The target is a Kp4-domain-containing protein from Sordariales.

Target sequence: MKLSSIISFAAFSSALALPTSADQSENPATLVTRDLGINCRGSVLCNAPAYGDNAAKRLQAYINNGIQTSRVYRNGEHIACVSRDGTGLRTKGGFCAFLQGTTRNIDGGSIKLLIGYIVNHGCVVCGSVPIDYQNGSNNPANGILTINAVEDTANPCLNGIC

Starting minibinder sequence: MEELKKKFKKFVKKAKKIDSSLEFLSEMVAMMLATLDNLEEGSPEYKAMKAFFREFVAFVNSKNLDLTKEDKKTYLERFEKLFYEVVQ

This is the structural model for those sequences.
């Protein structure tokens, strides 16, 4: 039964913007599945290898190796990115990890745990986990950490920890 | 550009035979990105191709990656027309 989440996905995609410049509202990559518990859904670009590949483990590696555990992140701020070409060529799309649907500030230590849950769930490219998953809840009501496609990884970071 | 046109012709031939929505998306995105990579950023040609890319992705999202034969035919035909307009 793959039902209302598809409709909710389409209907509520405007809820949150990417933390970059003015183009965020028109970017299909801002469509997220925050009505679900932990999942591996995202933009259809998550299924297009030419846009990037294996993003979840690559982002986990950047976060594990470079995140400052005491730094706090706010809703929509890019935490880590992988560029589709890795070099910052003219077409700068790729995948980023960022918080959505929350008013909380979440520290880097929590981000390490949250990205690990996404990878351990079996997500290869894109996916989302409730922030409260670290507290034993699969309820996304207080927001999610998500990995999803973005049009511009270079603002603020091209490739790596932001 | 001659190598890009050759690649595009192979792509079109392949894309016409694709039944899978996932495979169609993959091939379309790959070819559109290859086209964009060969256009001058900021040029009218680049902007037109980028706008089509955004439109295609949004359309496939709205269909939840469940494209009809007509959907594929329509977008492939539109891409063909645009490609030869933007690639000299």
């Amino acid at each position: 039964m793959k039902l209302s989440s598809i409709i909710s996905f389409a209907a509520f995609s405007s809820a949150l913007a990417l933390p970059t410049s003015a183009d965020q509202s028109e970017n299909p990559a801002t469509l997220v599945t925050r009505d679900l518990g932990i999942n591996c859904r995202g933009s259809v670009l998550c299924n297009a290898p030419a846009y990037g590949d294996n993003a979840a483990k690559r982002l986990q590696a950047y976060i594990n190796n470079g995140i400052q555990t005491s730094r706090v992140y706010r809703n929509g701020e890019h935490i880590a990115c992988v560029s589709r070409d890795g070099t910052g060529l003219r077409t700068k799309g790729g995948f980023c990890a960022f918080l959505q649907g929350t008013t909380r500030n979440i520290d880097g230590g929590s981000i390490k745990l949250l990205i690990g849950y996404i990878v351990n769930h079996g997500c290869v490219v894109c996916g989302s986990v409730p922030i409260d998953y670290q507290n034993g809840s699969n309820n996304p009501a207080n927001g999610i950490l998500t990995i999803n496609a973005v049009e511009d990884t270079a603002n603020p970071c091209l490739n790596g920890i932001c | 550009m001659e190598e890009l046109k050759k690649k595009f012709k192979k792509f079109v031939k392949k894309a016409k035979k694709i039944d899978s929505s996932l495979e169609f998306l993959s091939e379309m995105v790959a070819m559109m990105l290859a086209t964009l990579d060969n256009l001058e950023e900021g040029s009218p040609e680049y902007k037109a191709m980028k706008a089509f890319f955004r439109e295609f992705v949004a359309f496939v999202n709205s269909k939840n990656l469940d494209l009809t034969k007509e959907d594929k035919k329509t977008y492939l035909e539109r891409f063909e027309k645009l490609f030869y307009e933007v690639v000299q």

All structures and binding effects described here come from computation, and none has been measured.

Q: What happens with R54→S, in the binder's third helix?

A: Predicted affinity stays about level. The salt bridge from R54 to target E151 gives way to a serine hydrogen bond, the binder shifts, and its K50 gains a hydrogen bond to the E151 backbone. These new bonds may offset the lost charge pair. The starting design remains the incumbent, the best design so far.

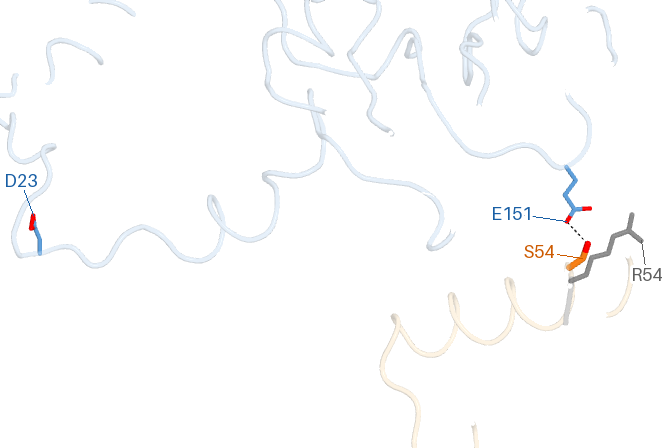
R54→S near target D23 and E151, with the old side chain in gray, the new one in orange and target residues in blue. Throughout, dashed lines are the polar contacts of just the one model drawn; the description keeps to bonds found in a majority of the models.

Q: How does L25→I, in the binder's second helix, fare?

A: The modelled interface deteriorates sharply, and the mutation is dropped. L25 rests against target V44, but with isoleucine the binder cannot be placed reliably. Although equally hydrophobic, isoleucine branches right beside the backbone, which may fit poorly here.

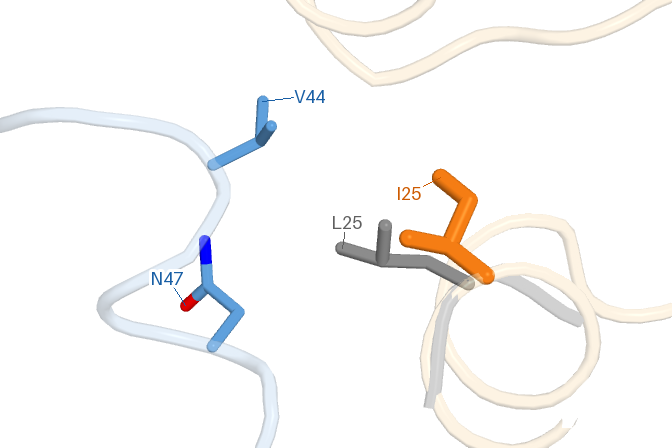
L25→I laid onto the earlier design's pose, with target V44 and N47.

Q: What does V60→I do in the third helix?

A: It is predicted to be tolerated, without a gain. Both side chains lie against target V44, and although the pose moves, the extra carbon finds no new partner. The incumbent keeps valine.

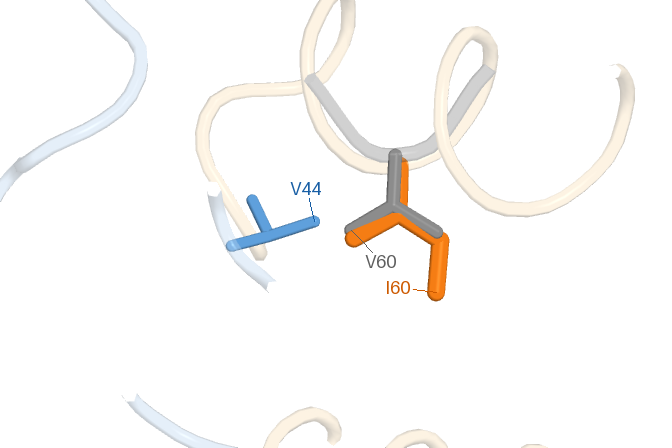
V60→I beside target V44.

Q: What about S62→E, in the same helix?

A: This variant comes out ahead in the prediction and becomes the incumbent. Neither serine nor glutamate makes lasting contact with the target, so direct contacts do not explain the result. The pose shifts, and an indirect effect is possible, since glutamate suits a helix better than serine.

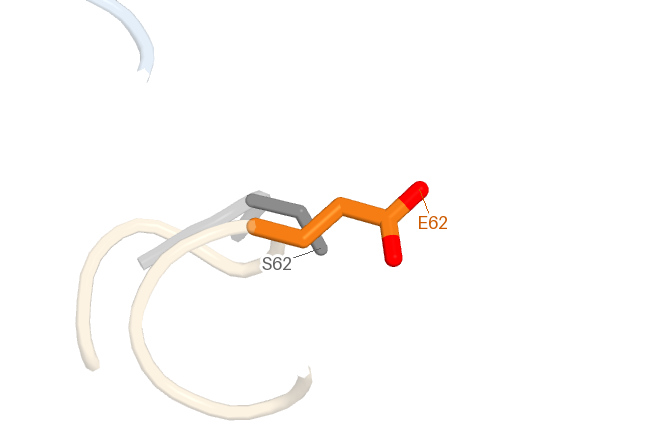
S62→E, with no target residue near enough to draw.

Q: What follows from A30→V, in the second helix?

A: It is predicted to be very damaging. Binder A30 only grazes target A50, and the valine variant has no dependable docking position. The gap may be too narrow for two more methyl groups, or valine may strain the helix. Alanine stays.

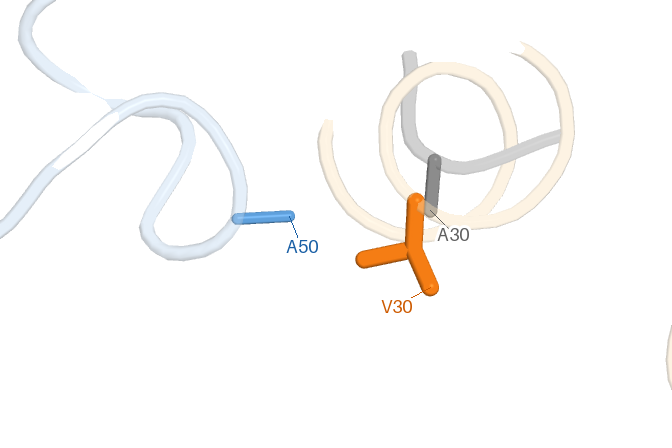
A30→V beside target A50.

Q: How does N61→E affect the third helix's hold on the target?

A: Predicted affinity increases. In the incumbent, N61 lies against target V44 and hydrogen-bonds to its backbone. Glutamate keeps both interactions and adds a hydrogen bond to target S43, plausibly because its longer side chain reaches farther with two acceptor oxygens. The incumbent now carries N61→E/S62→E.

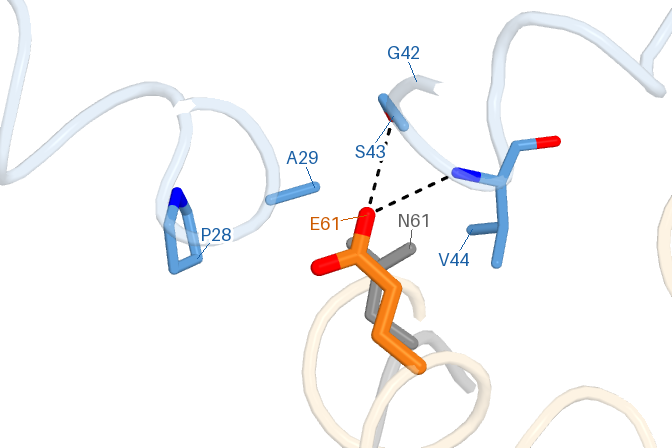
N61→E among target residues including G42, S43 and V44.

Q: And E61→Y, at that same position?

A: The variant comes out behind in the prediction. Tyrosine still touches target V44 and reaches target L18, but the hydrogen bonds to S43 and the V44 backbone are gone. Added hydrophobic contact apparently does not repay their loss, and glutamate is retained.

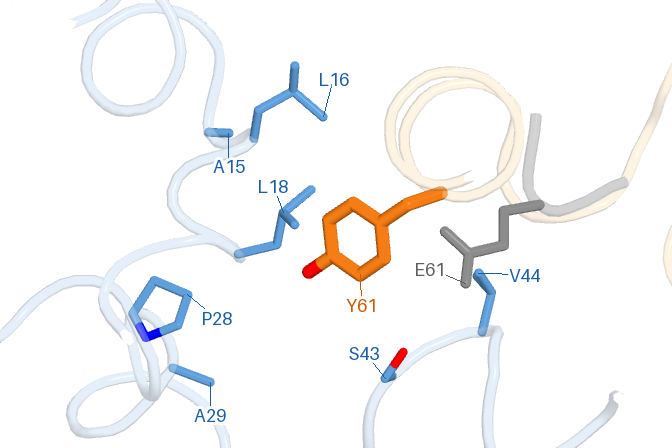
E61→Y among target residues including L18, S43 and V44.

Q: What is the effect of L25→F?

A: Predicted affinity is essentially unchanged, so leucine stays. The ring extends this position's contact from target V44 to L45 and A48 as well, but the binder moves and its E61 loses the hydrogen bond to target S43. Gain and loss may cancel.

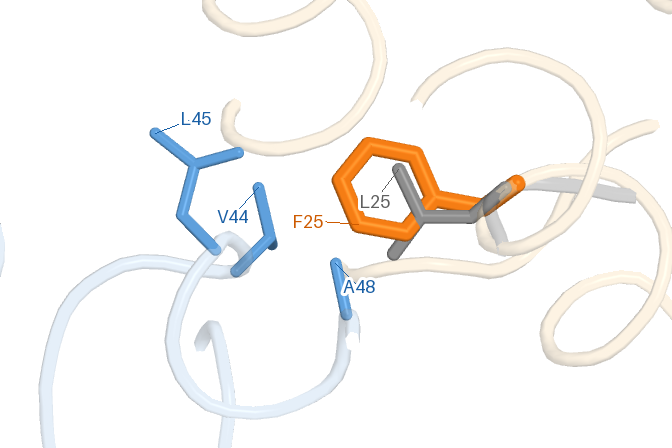
L25→F with target V44, L45 and A48, the old binder laid onto the new pose.

Q: How does L25→I behave now that the binder carries N61→E/S62→E?

A: It again falls far behind in the prediction and is discarded. Leucine's contact with target V44 is exchanged for a complex with no trustworthy arrangement. Since the larger phenylalanine is tolerated, branching next to the backbone is a likelier problem than bulk.

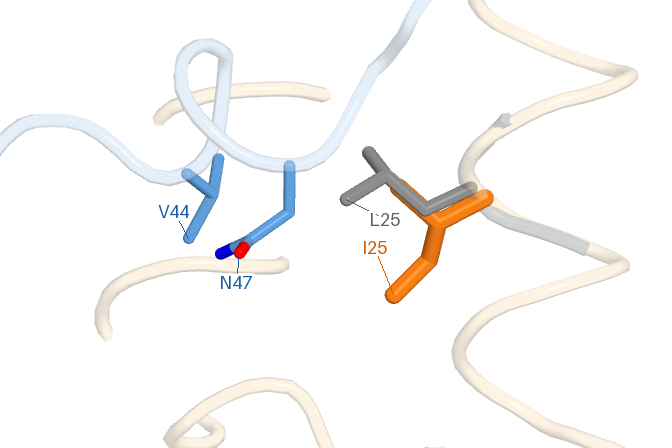
L25→I laid onto the earlier design's pose, shown with target V44 and N47.

Q: What does L33→F do in the second helix?

A: Predicted affinity decreases steeply, and the incumbent stands. Leucine nestles among target A50, Y51 and R84. Phenylalanine keeps Y51 and R84 but trades A50 for G93, while the pose changes and binder F53 loses its contact with Y51. The rigid ring seems to fit badly enough to disturb the packing around it.

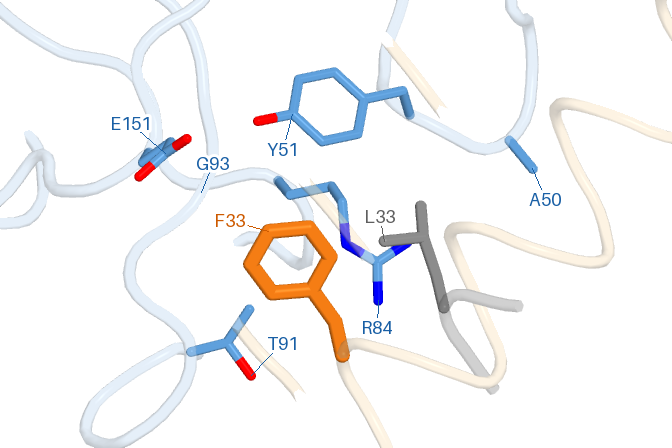
L33→F among target residues including A50, Y51, R84 and G93.

Q: What comes of S26→I, also in the second helix?

A: The modelled interface improves. S26 hydrogen-bonds to the backbone of target N47 in the starting design, but in the incumbent it merely brushes N47, A48 and P49. Isoleucine settles against the P49 ring, so a little-used polar group is exchanged for a hydrophobic contact, the likely source of the gain. The incumbent becomes S26→I/N61→E/S62→E.

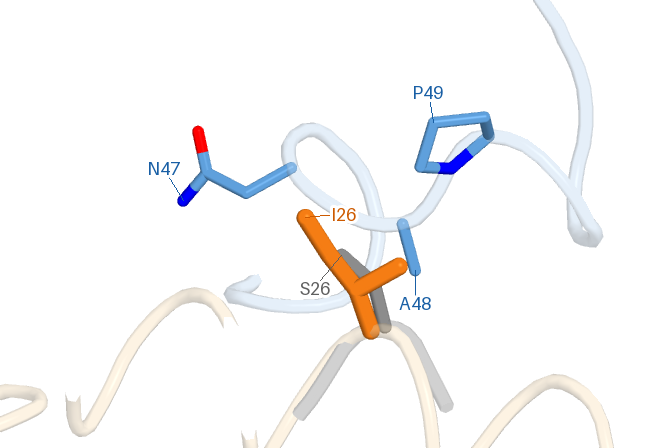
S26→I beside target N47, A48 and P49.

Q: How does the binder respond to L33→D?

A: The mutation is predicted to be severely damaging and is not kept. Aspartate forms a salt bridge with target R84 but gives up leucine's packing on A50, Y51 and R84. The binder shifts and also loses its I26 contact with target P49, its D37 salt bridge to R84 and its E41 hydrogen bond to target T91. Together with the phenylalanine result, this suggests that the site needs both leucine's nonpolar character and its shape.

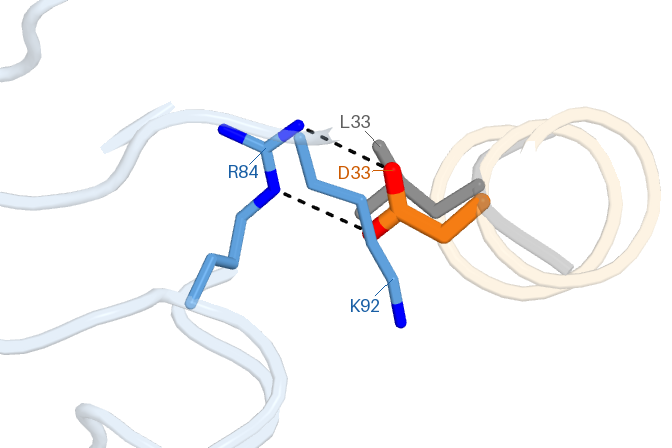
L33→D with target R84 and K92, the old binder laid onto the new pose.

Q: What does E45→Q, in the binder's third helix, change?

A: The prediction hardly moves. Neither residue engages the target consistently, so removing this charge probably matters little to the interface. The incumbent keeps E45.

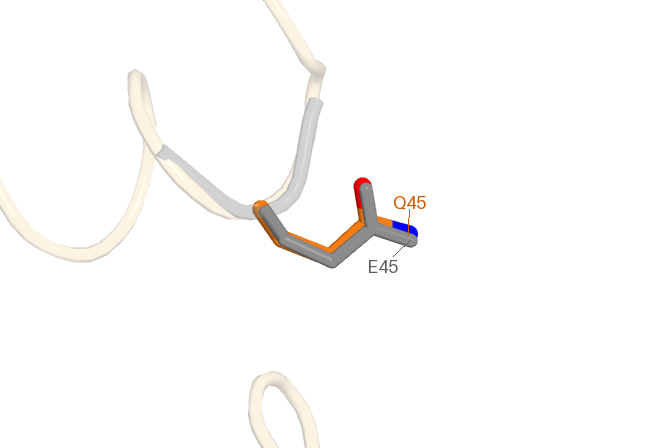
E45→Q, with no target residue close enough to show.

Q: What results from D37→R, in the second helix?

A: The modelled interface deteriorates badly. In the incumbent, D37 forms salt bridges with target R84 and K92, whereas the arginine variant yields no convincing pose. Reversing the charge presumably turns attraction to this positive patch into repulsion. Aspartate is retained.

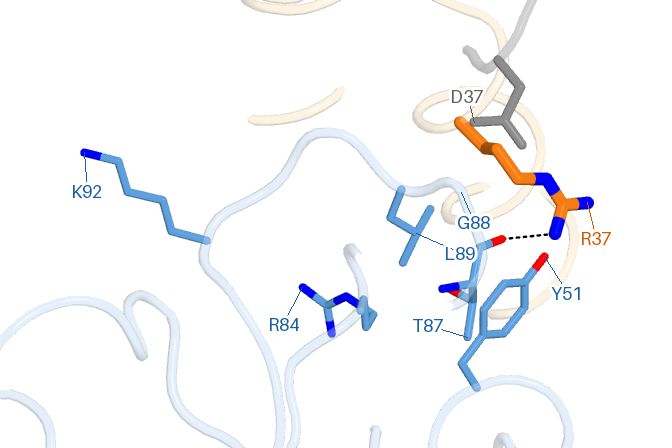
D37→R among target residues including Y51, R84 and K92.

Q: How does F53→Q, in the third helix, turn out?

A: Predicted affinity decreases greatly, and F53 stays. Its ring lies against target L45 and Y51, while glutamine makes no sustained contact. Binder V57 gains a contact with target V44, but that apparently cannot replace a broad nonpolar surface.

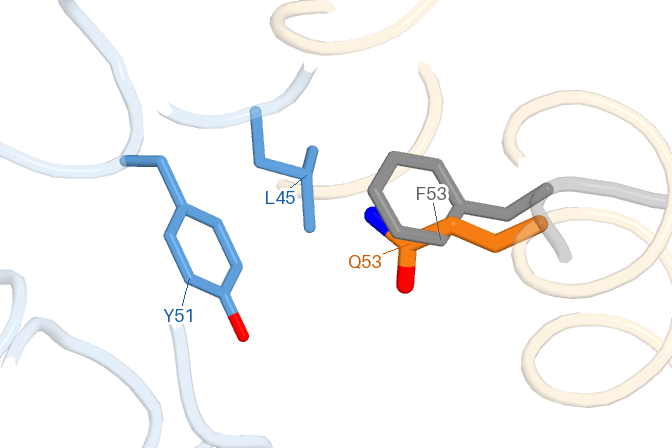
F53→Q beside target L45 and Y51.

Q: What about F53→Y?

A: This variant also comes out far behind in the prediction and is set aside. The pose shifts, and tyrosine only skims the target's L45 and Y51, which phenylalanine packs against. The added hydroxyl may be too polar or too bulky for this spot, so an aromatic ring alone does not seem sufficient.

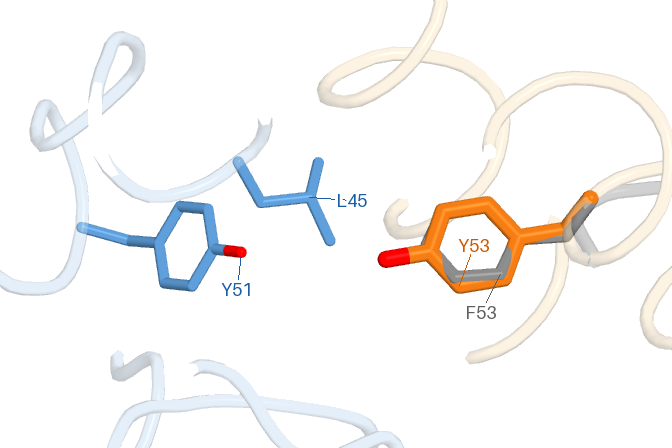
F53→Y with target L45 and Y51, the old binder laid onto the new pose.

The best design overall carries S26→I/N61→E/S62→E. It comes out far ahead of the starting design in the prediction, and its interface is modelled with confidence.

Final sequence: MEELKKKFKKFVKKAKKIDSSLEFLIEMVAMMLATLDNLEEGSPEYKAMKAFFREFVAFVEEKNLDLTKEDKKTYLERFEKLFYEVVQ

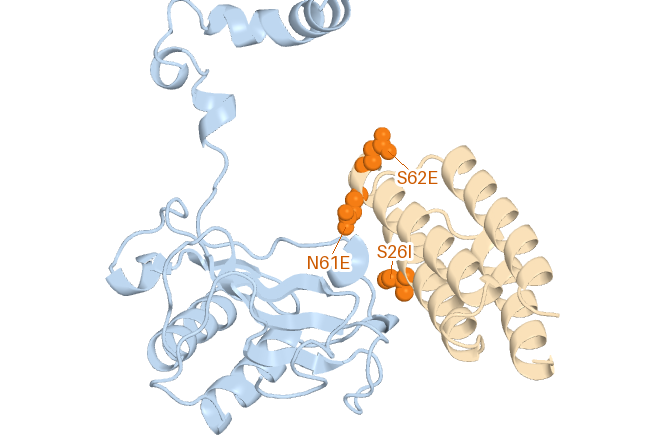
The whole final complex, with the target in pale blue, the binder in pale orange and side chains that differ from the start as orange spheres.

For this target, the predictions favor a closely fitted hydrophobic face, built from the binder's second and third helices, over the target's helical stretch from V44 to Y51. Binder L25 and V60 cover target V44, V29 and V57 meet target L45, and L22 rests on target N47. Leucine at binder position 33 and phenylalanine at 53 both reach target Y51 and appear especially demanding. Position 26 benefits from isoleucine against target P49, and position 30 does better with a small alanine.

Around that face, the predictions favor acidic side chains: binder D37 paired with target R84 and K92, and binder E61 hydrogen-bonded to target S43 and the V44 backbone. Binder E41 adds a hydrogen bond to target T91, and E62 is favored despite having no steady partner. The salt bridge from binder R54 to target E151 appears replaceable.

The substitutions the predictions advise against are isoleucine at 25, valine at 30, phenylalanine or aspartate at 33, a positive arginine at 37, glutamine or tyrosine at 53, and tyrosine at 61. In these models, a new contact is worth little when it costs the packing or hydrogen bonds already in place.